Editing a nanobody against a Clostridium YgiT-type zinc finger domain protein

Target sequence: MFTDNRGYCEKCKKIRSYTLKEHKIVKELNIGRIEVIELSAHCLTCGELIYSEKVREKNSKEVEQAIMNLQEELEILHMLREVKTSDIIKESSDKEILEEIKSILRDKK

Starting nanobody, numbered sequentially along the chain: QVQLVESGGGLVQVGGSLRLSCVVSGSTFSFLYPGWYRQAPGKRREMVADITFLGREYYAGSVKGRFTISRDNAKKTSYLQMNNVKPEDTGVYYCRLIATGGYWGQGTQVTVSS

This is the structural model for those sequences.
């Protein structure tokens, strides 16, 4: 069925099928840098941009997931800094400690 | 924990202007993907304006050229500037944050009178 990729085309004044284009975006946010792919919907008849709620939702979830991943990394780095001030773990490398913390956080999911 | 508060609605005369604001609280994230929707009595909620993460701006055909969406990420605020308003612009205006299903405001009423 082809009903999933349809939207109102403002130029055609009708519901039209659309195709998707991918755009790689890199942005600096107040919490750090993220990279995402944004989709744009284009009318198959005239090529104009179509606003699609489905595409907006997918793009929004991609950005939300990228932000959540960045927050998780920041939490890991914070935990690493706290662990590195402990005498108990002073002999472990940053990389080893980071991987252990990531493993713990992954299993908690 | 995340809350959206719309403001700036009210009574406005035909041909007049109004500026709506939406402030997010309870989150460290800025408005990265703001959208404005409206619902007139007896009608479905419709998109009015939207800014994508890349910065693409979408407008409903009925408002293009009259309304302008903008954002101020440092203030965690989205704006909808409504110029040359018409009776058909009457309705409840909602902002939406990055997460599509979970973060709508309560809405702000805009009433256009002659």
């Amino acid at each position: 069925m082809f009903t999933d990729n349809r939207g109102y085309c403002e130029k055609c004044k009708k519901i039209r099928s659309y195709t998707l284009k991918e755009h790689k975006i890199v942005k600096e946010l107040n919490i750090g840098r993220i990279e995402v792919i944004e989709l744009s919907a284009h009318c198959l008849t005239c090529g104009e941009l179509i606003y699609s709620e489905k595409v907006r939702e997918k793009n929004s979830k991609e950005v939300e997931q990228a932000i959540m991943n960045l927050q998780e990394e920041l939490e890991i780095l914070h935990m690493l800094r706290e662990v590195k001030t402990s005498d108990i773990i002073k002999e472990s490398s940053d990389k080893e400690i980071l991987e252990e913390i990531k493993s713990i956080l992954r299993d908690k999911k | 924990q995340v809350q959206l508060v719309e403001s700036g609605g009210g009574l406005v005369q035909v041909g007049g202007s109004l500026r709506l604001s939406c402030v997010v609280s309870g989150s460290t994230f800025s408005f990265l993907y703001p959208g404005w929707y409206r619902q007139a009595p007896g009608k479905r909620r419709e998109m009015v304006a939207d800014i994508t993460f890349l910065g693409r701006e979408y407008y409903a055909g009925s408002v293009k050229g009259r309304f302008t969406i903008s954002r101020d990420n440092a203030k965690k605020t989205s704006y909808l500037q409504m110029n040359n308003v018409k009776p058909e612009d009457t309705g409840v205006y909602y902002c939406r944050l990055i997460a599509t299903g979970g973060y709508w405001g309560q809405g702000t009423q805009v009433t256009v009178s002659s």

All structures and binding effects here are computed, not measured, and may be mistaken.

Q: What happens when binder glycine 35 goes to tryptophan and threonine 100 to lysine?

A: The variant is predicted to bind far worse, so the start stays. Gly35 in CDR1 only grazes target Arg56, and Thr100 in CDR3 has no stable partner. Tryptophan may need room that glycine does not, but no reliable complex emerges and neither edit can be singled out.

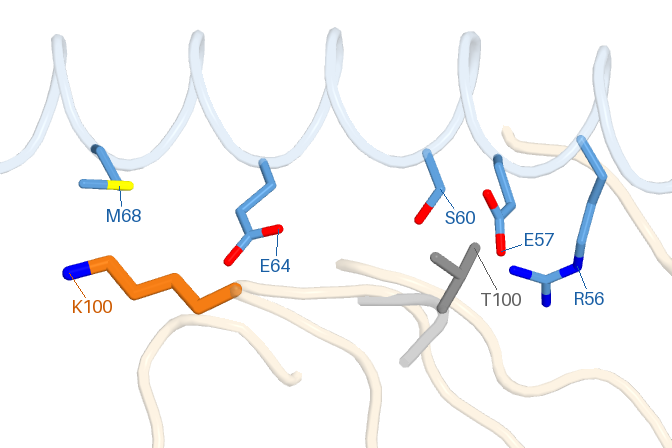
Threonine 100 to lysine, overlaid on the earlier pose near target Glu57, Ser60 and Glu64, with the old side chain gray, the new orange and the target blue. Only one of the repeated predictions is pictured each time, with dashes for its possible hydrogen bonds; only those that persist from model to model count as bonds in the text.

Q: What about binder tyrosine 33 to lysine with threonine 100 to asparagine?

A: This scores far below the start. Tyr33 in CDR1 makes a backbone hydrogen bond with target Arg56, while Thr100 holds nothing steadily. Lysine near that arginine could be repelled, though the model cannot place the variant confidently.

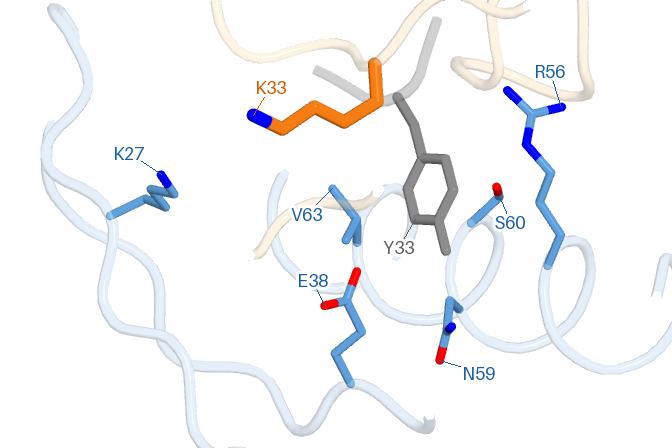
Tyrosine 33 to lysine, with target Glu38, Arg56 and Ser60.

Q: How do binder phenylalanine 29 to serine and phenylalanine 53 to tyrosine fare?

A: They are predicted to diminish binding greatly. Phe29 in CDR1 rests on target Ile31, Ile67 and Gln71, and Phe53 in CDR2 on target Ile25, Lys27, Ile34, Val36 and Val63. Both edits add polarity against largely nonpolar surfaces, and the pose becomes uncertain.

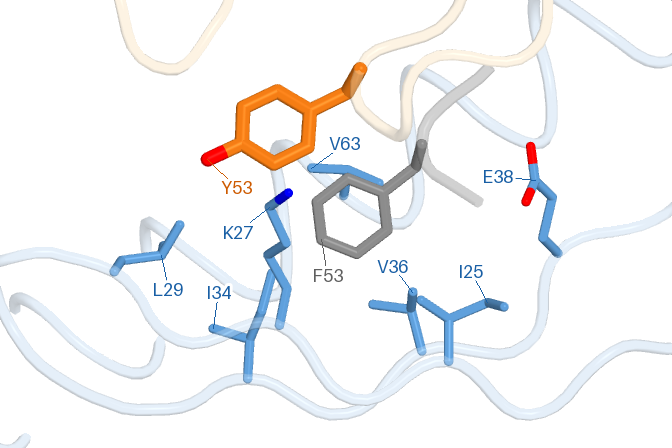
Phenylalanine 53 to tyrosine, among target Ile25, Lys27, Val36 and Val63.

Q: Suppose binder phenylalanine 53 to tyrosine comes with isoleucine 98 to tryptophan?

A: The pair is predicted to bind better and becomes the best design so far. Tyr53 touches less than phenylalanine but keeps target Lys27, Val63 and the backbone hydrogen bond to Glu38. In CDR3, Trp98 retains isoleucine's backbone bond to target Ser60 and adds packing on the helix at Glu53, Arg56 and Glu57. Binder Asp50 gains a hydrogen bond to target Tyr51. This step cannot divide the credit, but tolerance of Tyr53 casts suspicion on Ser29 in the previous one.

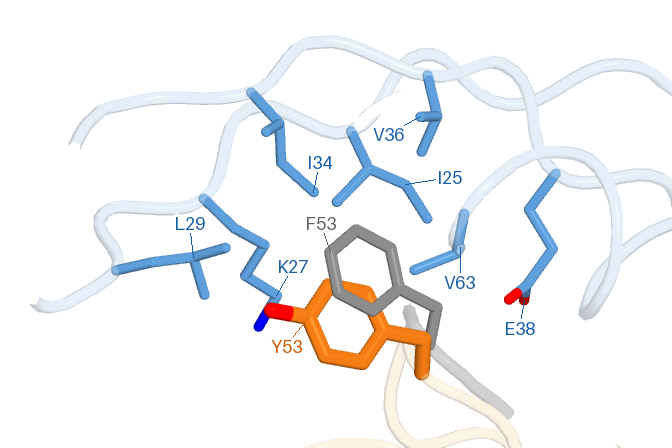
Phenylalanine 53 to tyrosine, with target Lys27, Glu38 and Val63.

Q: With those edits carried forward, what do binder phenylalanine 29 to glutamine and arginine 56 to tyrosine do?

A: Predicted binding is about unchanged, and neither is kept. Phe29 now lies on target Glu64, Ile67 and Met68, of which glutamine retains only Ile67. In CDR2, Tyr56 covers target Ser40 and Leu49 as arginine does. Neither original residue seems indispensable, although opposing effects could cancel.

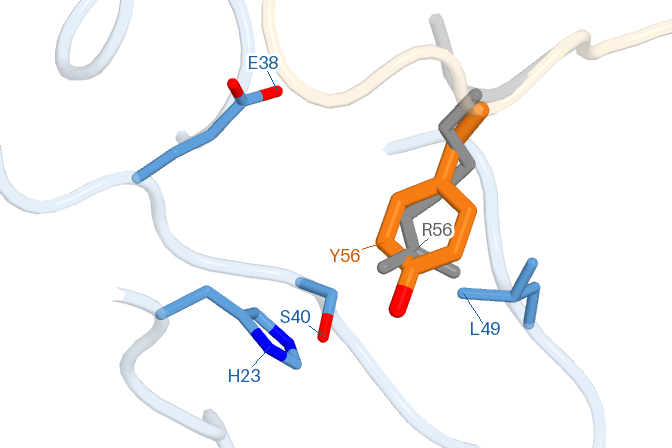
Arginine 56 to tyrosine, beside target Ser40 and Leu49.

Q: What follows from binder tryptophan 98 to glutamine?

A: By the model, binding is much less likely. Gln98 still reaches target Arg56, Glu57 and Ser60 but loses Glu53. The broad ring probably covers the carbon stems of these charged residues better than a flexible, polar side chain can.

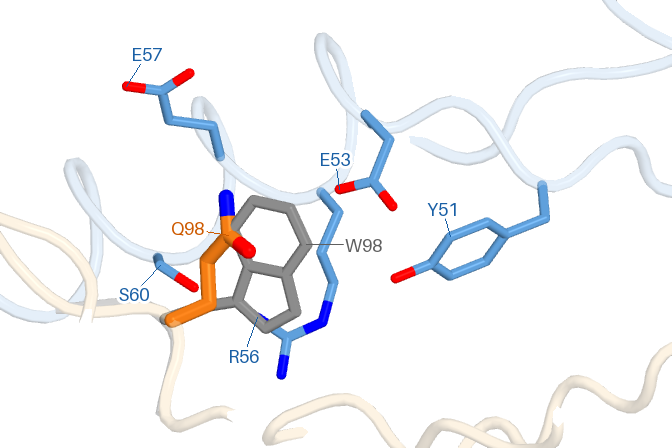
Tryptophan 98 to glutamine, facing target Glu53, Arg56 and Glu57.

Q: And binder alanine 99 to proline?

A: It scores below the best design so far. Proline presses on target Glu64, which alanine only brushes, but binder Tyr53, Leu54 and Tyr58 lose packing on target Lys27, Glu38 and Leu49, respectively. A stiffer CDR3 may shift how the nanobody sits.

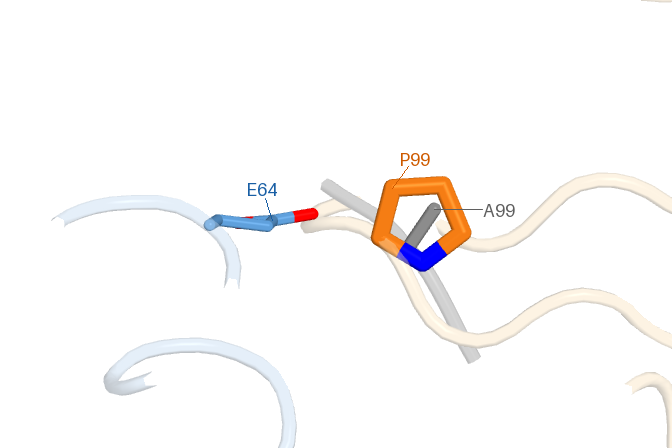
Alanine 99 to proline, next to target Glu64.

Q: What is the effect of binder leucine 32 to lysine with isoleucine 51 to tyrosine?

A: The variant is predicted to bind worse. Leu32 in CDR1 leans on target Val63, whereas lysine finds no lasting partner. Position 51 in CDR2 keeps its backbone bond to target Arg56. Binder Phe31 also leaves target Ile67, and binder Tyr53 leaves target Lys27. Lost nonpolar contact is a plausible cause, though either edit could be responsible.

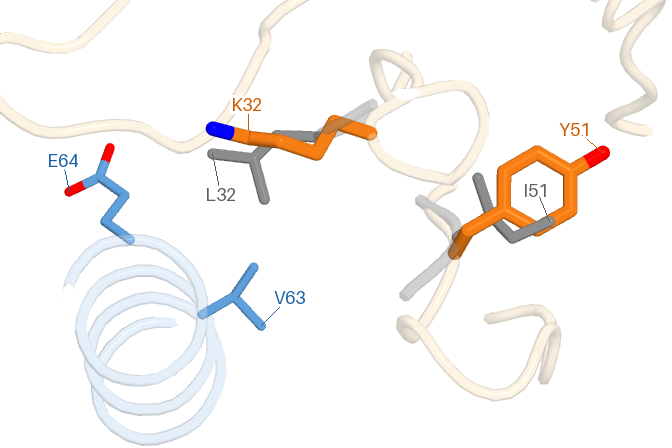
Leucine 32 to lysine and isoleucine 51 to tyrosine, with target Val63 and Glu64.

Q: How does the model treat binder leucine 54 to isoleucine with tyrosine 58 to arginine?

A: They score far below the best design so far. In CDR2, Leu54 meets target His23, Ile25 and Glu38, and Tyr58 covers target Leu49, Ile50 and Tyr51. Branching close to the backbone or putting charge on that nonpolar loop could hurt, but there is no dependable pose to inspect.

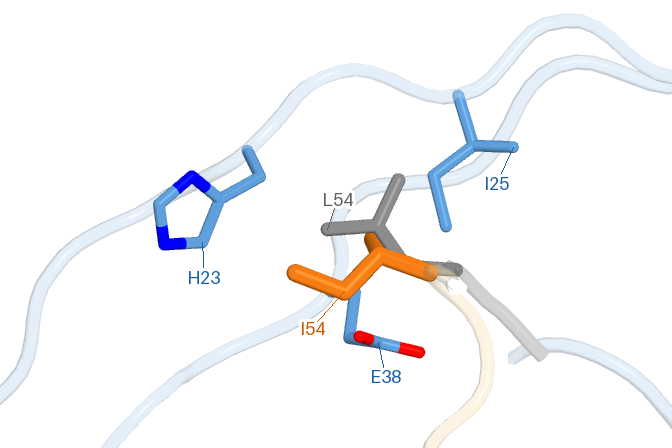
Leucine 54 to isoleucine, overlaid on the earlier pose by target His23, Ile25 and Glu38.

Q: What if binder phenylalanine 29 goes to methionine and tyrosine 58 to aspartate?

A: Predicted binding falls sharply, with no convincing complex. Methionine could plausibly replace phenylalanine against target Ile67 and Met68, and glutamine is tolerated there in an earlier pair. Suspicion therefore falls on trading the Tyr58 ring for a short acid at the target's nonpolar loop.

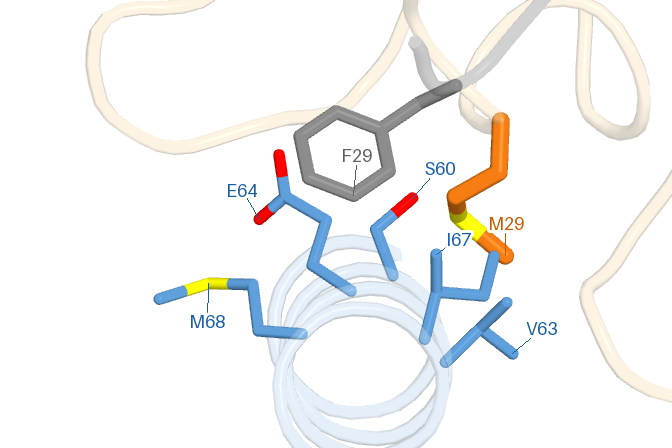
Phenylalanine 29 to methionine, overlaid on the earlier pose near target Glu64, Ile67 and Met68.

Q: What comes of binder leucine 32 to aspartate with arginine 96 to tryptophan?

A: The pair is predicted to bind far worse and cannot be positioned reliably. Aspartate is a poor match for leucine's partner, target Val63, and tryptophan cannot make the salt bridge that joins Arg96 in CDR3 to target Glu53. Either loss might explain it.

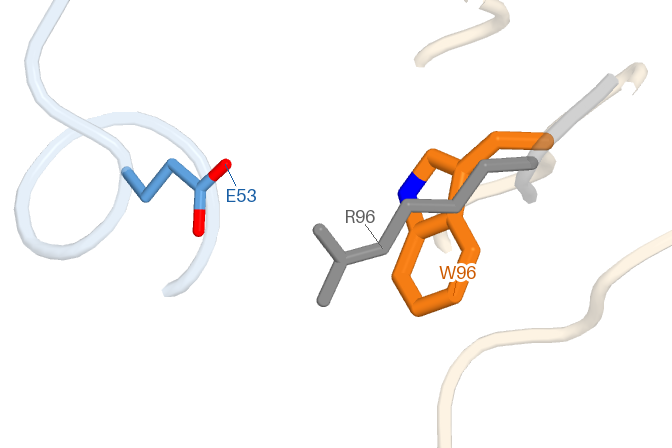
Arginine 96 to tryptophan, overlaid on the earlier pose beside target Glu53.

Q: How about binder phenylalanine 31 to glycine with tryptophan 98 to aspartate?

A: This variant is far less likely to bind, by the model. Phe31 in CDR1 covers target Val63 and Ile67, while glycine merely skims Ile67. Asp98 gives up tryptophan's packing and backbone bond, and brings negative charge to an acid-rich helix. Some new CDR2 packing apparently cannot compensate.

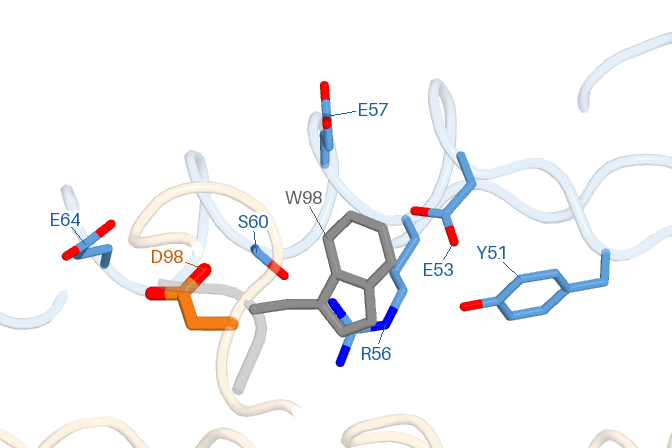
Tryptophan 98 to aspartate, with target Glu53, Arg56, Glu57 and Ser60.

Q: What does binder arginine 56 to lysine do?

A: It is predicted to diminish binding greatly. Lysine keeps the charge and the contact with target Leu49 but loses Ser40. Arginine and tyrosine both have flat ends, so shape may matter more than charge, though this small contact change hardly explains so large a drop.

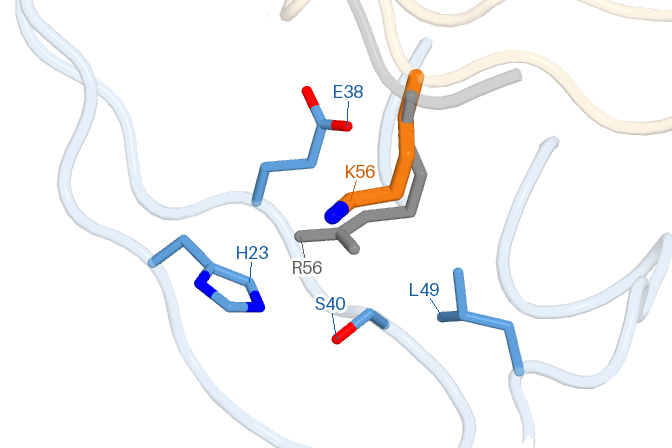
Arginine 56 to lysine, near target Ser40 and Leu49.

Q: Where does binder tyrosine 53 to arginine land?

A: It scores below the best design so far. Arginine keeps target Val63, hydrogen-bonds to Ser60 and forms a salt bridge with Glu64. However, it leaves target Lys27, and binder positions 53 and 54 both lose their backbone bonds to target Glu38. That hold on the strand seems worth more than the new polar contacts.

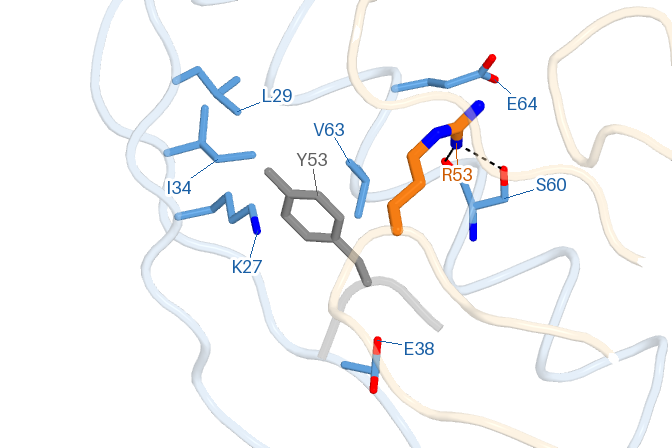
Tyrosine 53 to arginine, with target Lys27, Glu38, Ser60 and Glu64.

Q: What results from binder arginine 56 to glycine with alanine 99 to lysine?

A: The model expects worse binding. Lys99 turns a faint contact with target Glu64 into a salt bridge, while Gly56 abandons target Ser40 and Leu49. The bridge may soften the loss, but its contribution is not isolated.

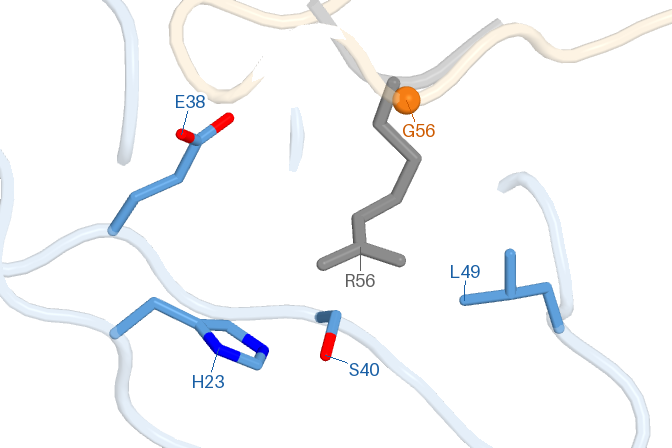
Arginine 56 to glycine, beside target Ser40 and Leu49.

Q: What about binder leucine 54 to glycine?

A: It is predicted to boost binding and becomes the best design so far. Glycine sheds leucine's packing on target His23, Ile25 and Glu38 yet keeps the backbone bond to Glu38. Binder Arg56 now reaches target His23 and binder Phe31 reaches target Ile31, while binder Phe29 leaves target Ile67. The extra room and backbone freedom may let CDR2 settle better.

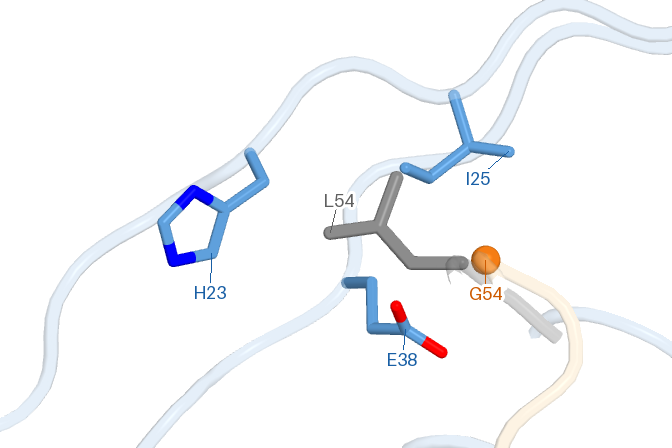
Leucine 54 to glycine, with target His23, Ile25 and Glu38.

Q: With Gly54 carried forward, how does binder alanine 99 to leucine fare?

A: It scores about level and is not kept. Leucine rests more fully on target Glu64, but binder Phe31 loses target Ile31 and binder Trp98 loses its backbone bond to target Ser60. Gain and losses appear to balance.

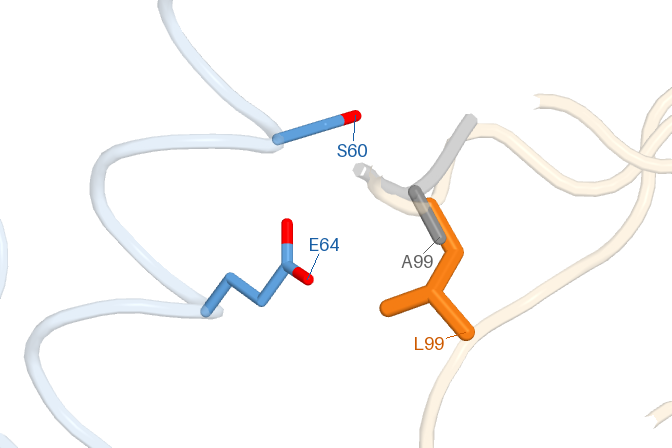
Alanine 99 to leucine, near target Ser60 and Glu64.

The best design overall combines phenylalanine 53 to tyrosine, leucine 54 to glycine and isoleucine 98 to tryptophan. It has a confidently modelled interface and is predicted to bind far better than the start.

Final sequence: QVQLVESGGGLVQVGGSLRLSCVVSGSTFSFLYPGWYRQAPGKRREMVADITYGGREYYAGSVKGRFTISRDNAKKTSYLQMNNVKPEDTGVYYCRLWATGGYWGQGTQVTVSS

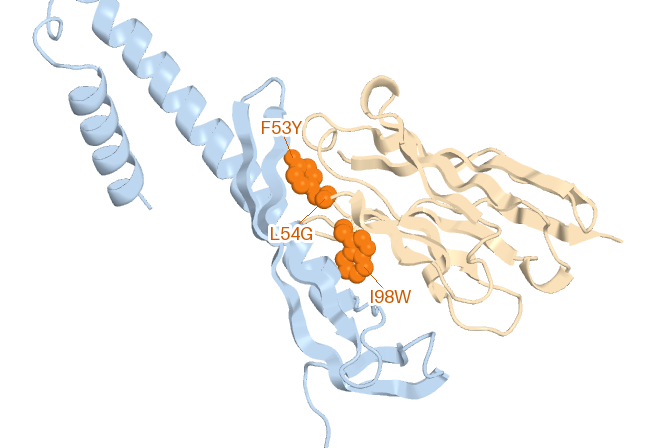
The whole final complex, with the target pale blue, the binder pale orange and the side chains that differ from the start as orange spheres.

Against this target, the predictions favor an aromatic residue at binder position 53 and glycine at 54, both backbone-bonded to target Glu38, and tryptophan at 98 along the helix from target Glu53 to Ser60. They favor a flat-ended side chain at binder position 56 over target Ser40 and Leu49; in the final design, arginine there also bonds to target His23 and Glu38.

Evidence from paired edits, which is less certain, supports nonpolar binder residues at 31 and 32 against target Ile67 and Val63, a ring at 58 against target Leu49 to Tyr51, and arginine at 96 opposite target Glu53. Binder Tyr37, Met47 and Asp50 also hold target Tyr51, with Asp50 bridging to target Arg56, but these are never varied.

The predictions disfavor lysine at binder position 56, arginine at 53, smaller polar residues at 98, proline at 99 and, more tentatively, charges on the nonpolar patches.